# Designing a helical minibinder for a bacterial DUF4375 protein

A tyrosine in a surface loop is the landmark of this site on a bacterial DUF4375 domain-containing protein, offering both an aromatic ring for packing and a backbone for hydrogen bonding. The binder that meets it has 94 residues and three helices. All structures and outcomes here are predictions, with no affinity measurements behind them.

Target sequence: MAETGRLSPKTVVVLRLIADGQGYGQIVDGHPSITYLDIFAAAREALELNEAPSDYQQRLVAIKAEFPMAYEPWSAEDDEHLQAMHAAEDSMAEMVETFQRQPSAIRSRLSKLGLS

Starting binder: SDEDEFLKEAKKSIKLLKHILSELKKILKDSKNKEAKKAVKELEKLIKKMVKVAKKVEKEMELTGKDMTKLDKLSKKAKNKVLEIFELIEKMNQ

Here is the predicted structure of the unmutated complex.
Amino acid sequence: MAETGRLSPKTVVVLRLIADGQGYGQIVDGHPSITYLDIFAAAREALELNEAPSDYQQRLVAIKAEFPMAYEPWSAEDDEHLQAMHAAEDSMAEMVETFQRQPSAIRSRLSKLGLS
Amino acid sequence: SDEDEFLKEAKKSIKLLKHILSELKKILKDSKNKEAKKAVKELEKLIKKMVKVAKKVEKEMELTGKDMTKLDKLSKKAKNKVLEIFELIEKMNQ
């Protein structure tokens, strides 16, 4: 769920009711102070928090600054190189330097190739 | 990992959008507003495309920049469609 510190108090109440499994009609029927418009406003606030501007783009830029090949497709040549390094028992640090990708991406690729 | 975090956040967004879609379908079930019903169908298609990308990423165990861009674009389109539908429903009640 999005961060509650940016949400109005009524939005927090509505989102808790939704998380408890209530539908919009149930919320309105059971809470005289809450209208469909309040629920729509709560949904807007929740959607805006999940789509904070440029958050994913800034994450990608930051990650690529440290790991330039992050989120680039693995080539067959790189897969062969990774397999050779694994067979040679090269360290994760050496693999990171070679492929310029996060350790998690290298571990994930080794798993996909059946080597871990 | 950063890859797992992106996919988890995308799945949370998909879950929120699916919930909203389900509730909008209930609100509009007996409505005569063709524009709102069409927008709901369009929202559903966008969500299905998001799900397809997320499943592809899980199956291939590989998240690419193209996948991230596609999910971001689809998410923004789906959000805008939700807001459009909310406005249409609000006009119906004025």

That tyrosine, target Y71, initially touches binder E3, L63, G65 and M68. Farther along, binder helices 1 and 3 cover a hydrophobic strip formed by target F40, A43, A46 and L47. Every mutation is in the binder, and each variant is compared with the current lead, the best design up to that point.

## Helix 1 along the target's helices

The first variant, L16->I, is level with the starting design by the score. Leucine rests against target A46 and L47, while isoleucine keeps L47 and exchanges A46 for N50. Either isomer appears to supply enough hydrophobic surface here, and L16 stays.

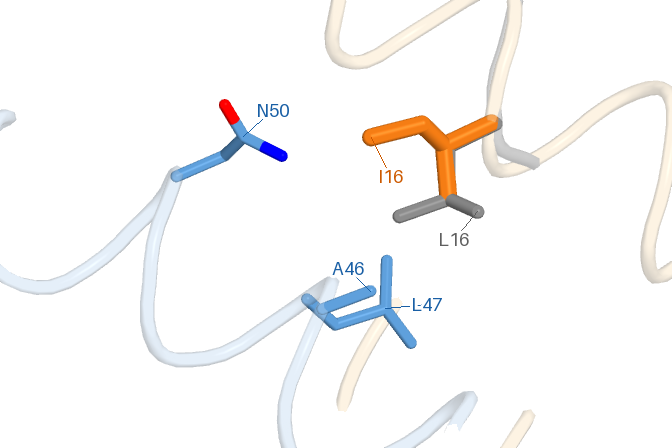
L16->I beside target A46, L47 and N50, with the old side chain gray, the new one orange and target residues blue. These views use one predicted model apiece and draw its polar contacts as dashes; some don't hold up in repeat predictions, and the text doesn't count them.

E9->H brings a predicted gain. Glutamate forms a salt bridge with target R59, whereas histidine only grazes target N50. These contacts do not explain the improvement, though they show that a modelled salt bridge can be dispensable. This variant becomes the current lead.

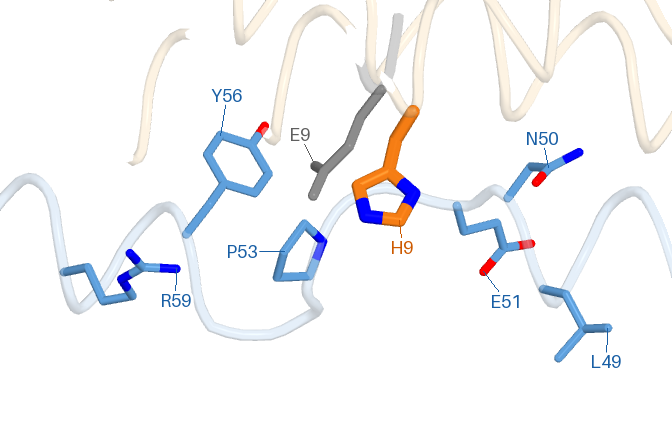
E9->H near target N50, E51, P53, Y56 and R59.

D2->G + L16->V + E23->D is inferior by the score. All three side chains shrink. Position 2 gives up a faint touch on target Y71, and valine no longer reaches target A46 or L47. Aspartate still meets target Y24, but lacks glutamate's hydrogen bond to that residue's backbone and its contact with target G23. The binder shifts, and its L17 and H19 lose contacts too. Reduced reach is a plausible cause, although no single mutation can be blamed.

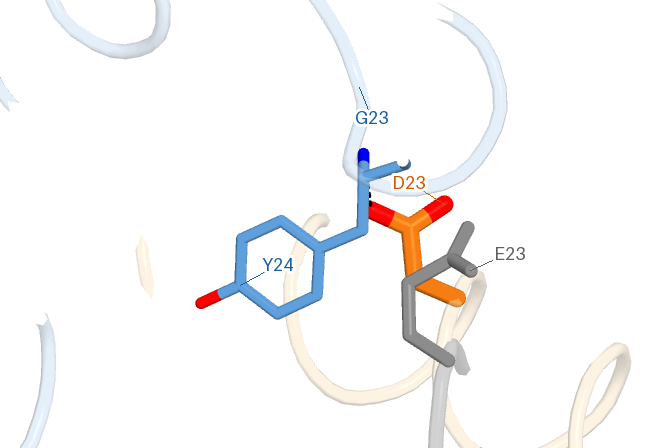
E23->D next to target G23 and Y24.

## Around target Y71

With D2->F + G65->E comes a predicted gain. Where aspartate merely brushes target Y71, phenylalanine nestles among target Y56, R59, L60, I63 and Y71, whose rings and aliphatic segments suit an aromatic group. Binder E65 preserves glycine's backbone hydrogen bond to Y71, leans on L60 and forms a salt bridge with target K64, despite the nearby negative charge of target E72. Binder E5 also pairs with target R59. Either mutation could drive the gain, and both enter the current lead.

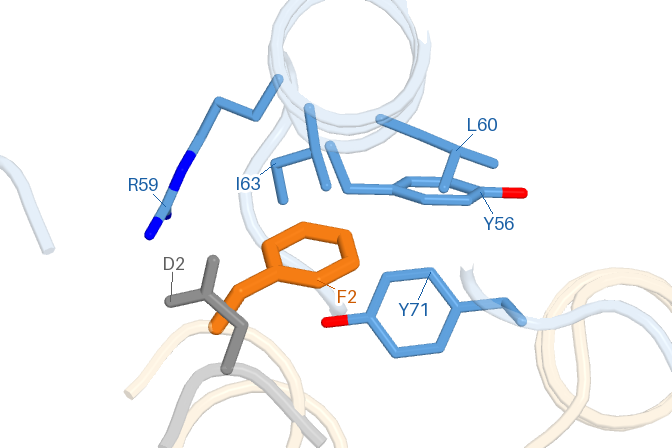
D2->F among target Y56, R59, L60, I63 and Y71.

E5->P + E62->K produces a large predicted loss. Proline, which tends to disrupt helices, gives up the salt bridge to target R59 and the packing against target P53. In the binder's loop, E62 bonds to the backbone of target W74 and pairs with target R109; lysine holds neither, and R109 may repel it. Binder F2 also loses target Y56, R59 and L60. Both mutations offer credible reasons for the damage.

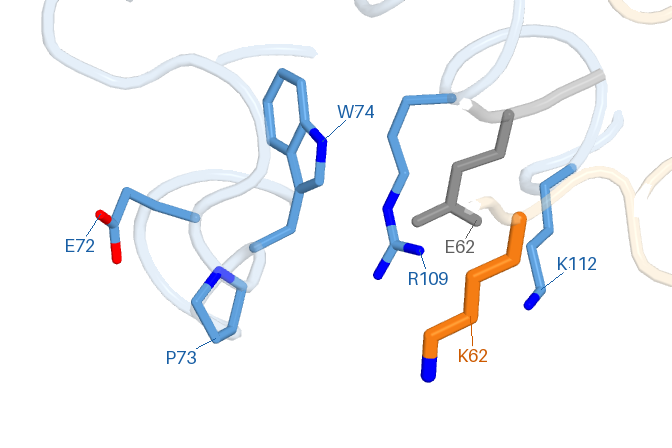
E62->K near target P73, W74, R109 and K112.

## Helix 3 and the loop before it

F86->A is inferior by the score. Phenylalanine covers target F40 and A43, while alanine touches target L37 and F40. Binder L24 gains contact with F40, but binder V82 comes away from target L47. A methyl group is probably too small to fill this part of the hydrophobic strip.

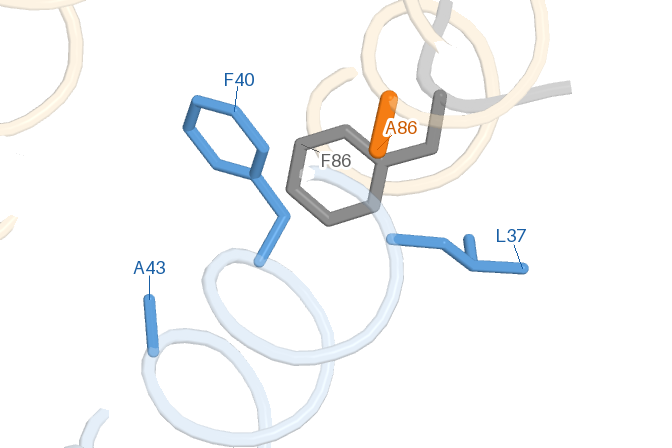
F86->A against target L37, F40 and A43.

For E3->L + T64->S, the result is a predicted loss. Leucine still lies against target Y71 but cannot reproduce glutamate's hydrogen bond to it. Serine, lacking threonine's methyl group, leaves target P73. Binder L63 gains contacts with Y71, yet the salt bridges from binder E62 and E65 disappear. The cost may therefore be spread across the loop region.

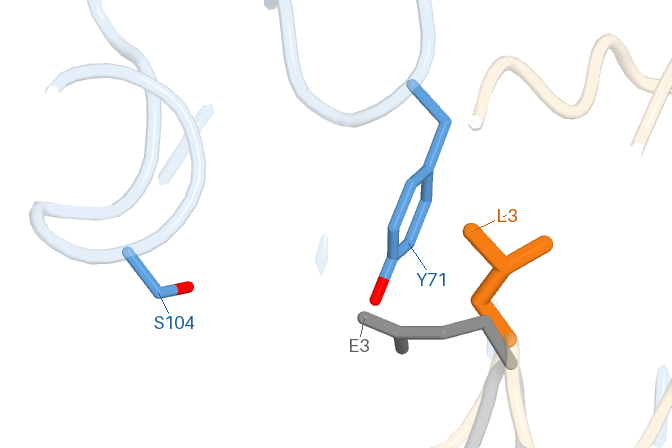
E3->L with target Y71 and S104.

E60->W + V82->L gives a predicted loss. Tryptophan retains the backbone hydrogen bond to target K112 and adds packing against it, but leucine makes only marginal contact with target L47, where valine sits well. A poorer fit at 82 or awkward bulk at 60 could be responsible. Larger side chains do not guarantee better packing.

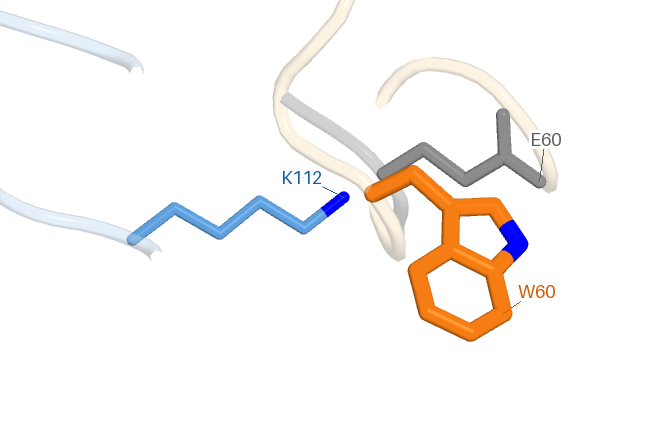
E60->W beside target K112.

## The aromatic pocket and the polar contacts

F2->W + E23->D + E62->K is far inferior by the score. The binder cannot be placed reliably, so its new contacts are unknown. The mutations alter three separate attachments: the ring beside target Y56 and Y71, the hydrogen bond to target Y24, and the loop's links to target W74 and R109. Since the latter two mutations also occur in earlier losses, this says little about tryptophan alone.

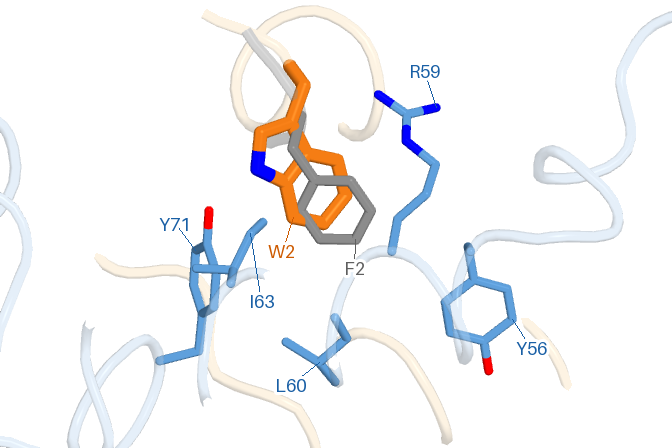
F2->W, with the variant laid onto the earlier design's pose, among target Y56, R59, L60, I63 and Y71.

E62->Q + T64->E leaves the score essentially unchanged. Glutamine replaces the salt bridge to target R109 with a hydrogen bond and loses the bond to target W74. Glutamate at 64 rests on target P73, as threonine does. Position 62 thus seems able to do without a negative charge, at least in this pairing. Neither mutation is adopted from this variant.

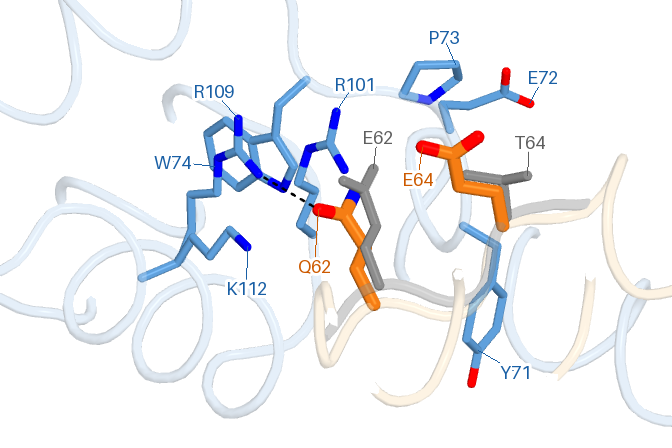
E62->Q + T64->E near target P73, W74 and R109.

## The edge at target I18 and Y24

H19->I yields a predicted loss. Histidine lies against target I18, which isoleucine hardly reaches. Although two isoleucines are chemically compatible, the flat imidazole ring apparently spans this gap better than a side chain that branches near the backbone.

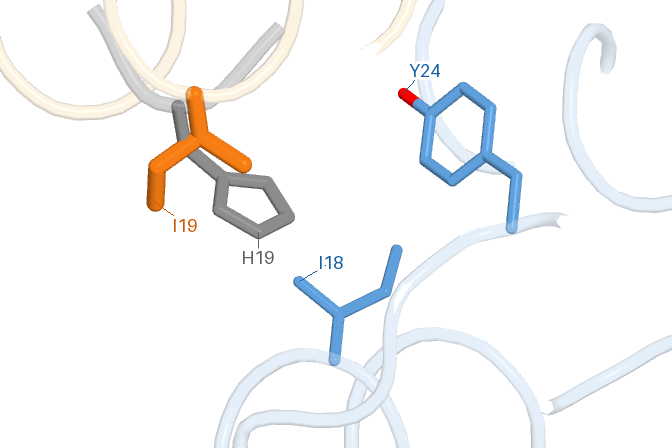
H19->I beside target I18 and Y24.

The charge reversal E23->K is inferior by the score. Glutamate fits against target G23 and Y24 and accepts a backbone hydrogen bond, something lysine's ammonium group cannot do. In a shifted pose, lysine instead meets target A41 and A42 and pairs with target E45, while binder I27 and E90 lose target Y36 and L37, respectively. The new salt bridge apparently fails to repay the lost alignment.

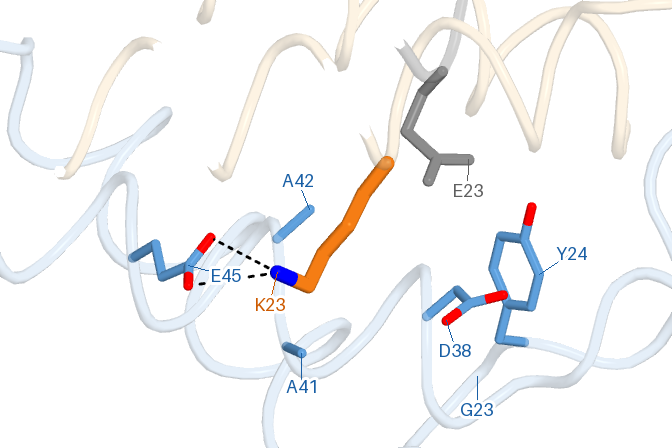
E23->K with target G23, Y24, A41, A42 and E45.

## The loop and the C-terminal helix

E62->Q + E87->D + N93->M is superior by the score. This time glutamine keeps the hydrogen bond to the backbone of target W74, while the salt bridge to target R109 goes. Position 87 has no lasting target contact before or after. Methionine reaches target Y36, which asparagine does not, and the backbone of binder K59 bonds to target K112. Extra hydrophobic coverage by M93 is an attractive explanation, but no variant isolates it. All three mutations join the current lead.

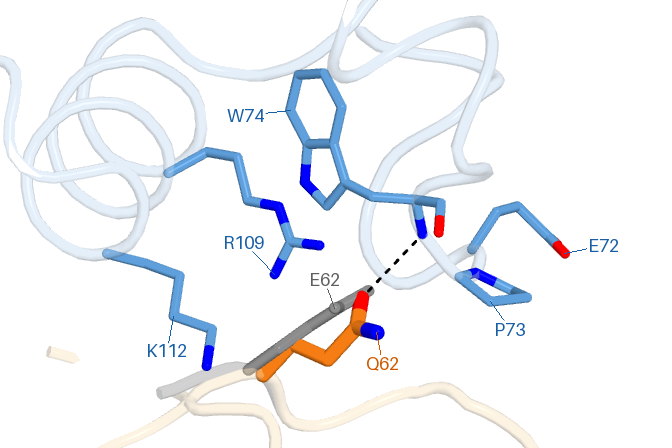
E62->Q near target P73, W74, R109 and K112.

K12->S + T69->D + F86->I makes no appreciable difference to the score. Serine turns a packing contact with target N50 into a hydrogen bond, and aspartate bonds to target Y56, which threonine only skims. Isoleucine retains target F40, but both it and binder I20 lose target A43. The polar additions may offset the thinner packing, and the current lead stands.

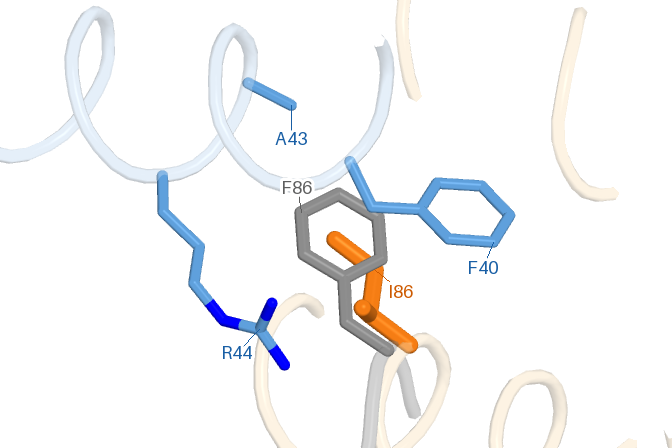
F86->I against target F40, A43 and R44.

## The N-terminus and helix 2

A predicted loss follows E3->F + E5->M + E60->T. Phenylalanine contacts target Y71, as glutamate already does. Methionine moves to target Y56, abandoning target P53 and the salt bridge with target R59, and threonine loses faint contacts with target R109 and K112. Binder F6, H9 and S13 each give up a contact too. The changes suggest that helix 1 seats less well, without singling out a mutation.

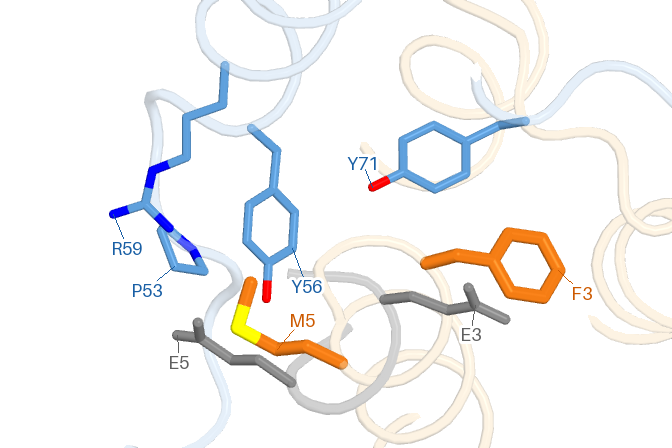
E3->F + E5->M near target P53, Y56, R59 and Y71.

K52->A ties with the current lead and is not kept. Neither side chain at this helix 2 position engages the target, which probably explains the indifference, although binder K79 picks up a contact with target L47.

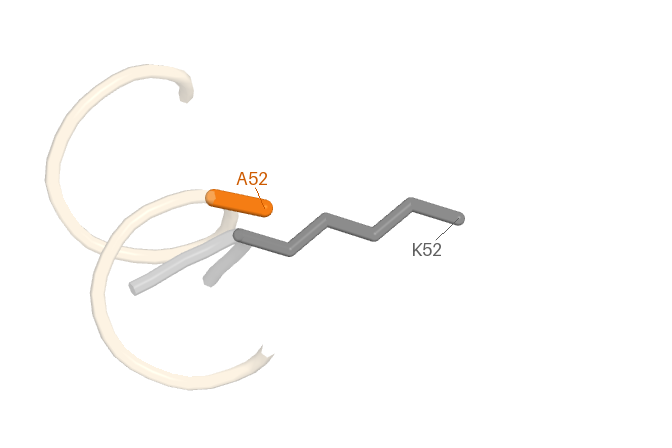
K52->A, with no target residue close enough to be drawn.

## Hydrophobic contacts on helices 1 and 3

K12->S + F86->I, now without the mutation at 69, is neutral by the score. Serine again bonds to target N50, and binder positions 20 and 86 again lose target A43. Binder D87 and E90 gain salt bridges to target R44, with no net benefit. Isoleucine seems bulky enough at 86, at least alongside S12, but the pair is not carried forward.

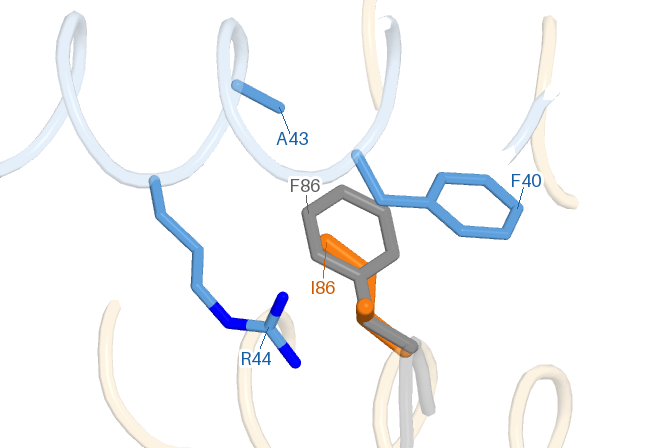
F86->I beside target F40, A43 and R44.

F2->D + V82->I + F86->M registers a predicted loss. Aspartate touches and hydrogen-bonds to target Y71 but gives up the ring's contacts with target Y56, R59 and I63. Binder E5 and F6 lose contacts as well. On helix 3, isoleucine keeps target L47, and methionine keeps target F40 while trading A43 for R44. Removing F2 is the likeliest cause, consistent with the gain when it is introduced, though neither variant tests it alone.

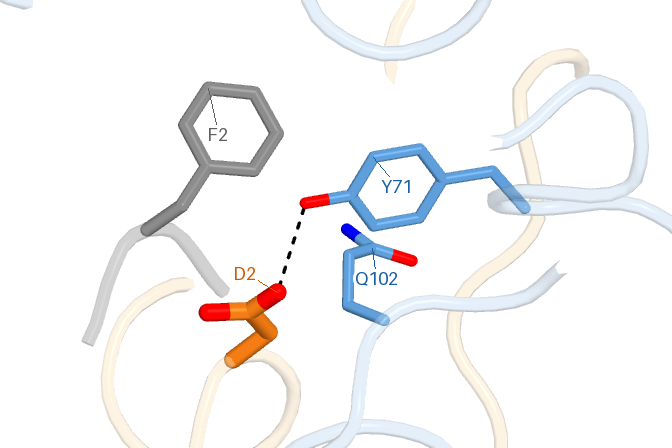
F2->D, with the old binder laid onto the new pose, near target Y71 and Q102.

## The whole interface

The best design carries D2->F + E9->H + E62->Q + G65->E + E87->D + N93->M and is far superior to the start by the score, with a confidently predicted interface.

Final binder: SFEDEFLKHAKKSIKLLKHILSELKKILKDSKNKEAKKAVKELEKLIKKMVKVAKKVEKEMQLTEKDMTKLDKLSKKAKNKVLEIFDLIEKMMQ

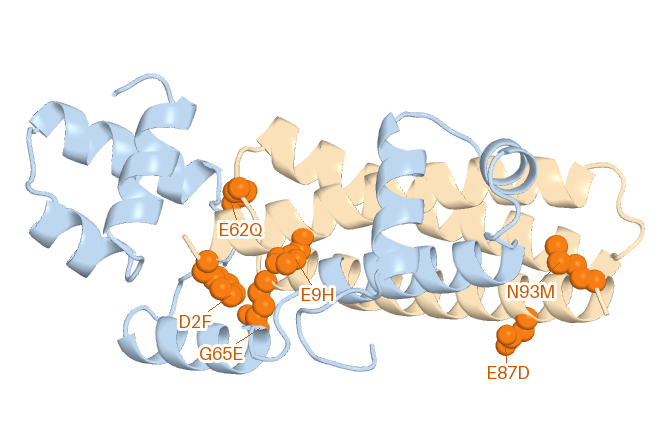
The final complex, with the target pale blue, the binder pale orange and side chains that differ from the start as orange spheres.

Around target Y71, the predictions favor phenylalanine at binder position 2 together with glutamate at 65, which pairs with target K64. Binder E3 and E5 support this region, and the variants replacing them all fare worse, though always with other mutations present. Histidine is preferred to glutamate at 9, the only gain traced to a single mutation; in the final model it lies along target N50 to P53 and bonds to the backbone there.

Along the hydrophobic strip, the predictions favor substantial nonpolar side chains: leucine or isoleucine at binder 16, phenylalanine or possibly isoleucine at 86, and perhaps methionine at 93 against target Y36. At the edges, they favor histidine at 19, glutamate at 23 to reach the backbone of target Y24, and glutamine or glutamate at 62 to reach that of target W74.

The clearest choices to avoid are alanine at 86, isoleucine at 19 and lysine at 23, each a predicted loss on its own. Lysine at 62 appears in both large losses and proline at 5 in one, so the predictions counsel against those too, with less certainty about their individual effects.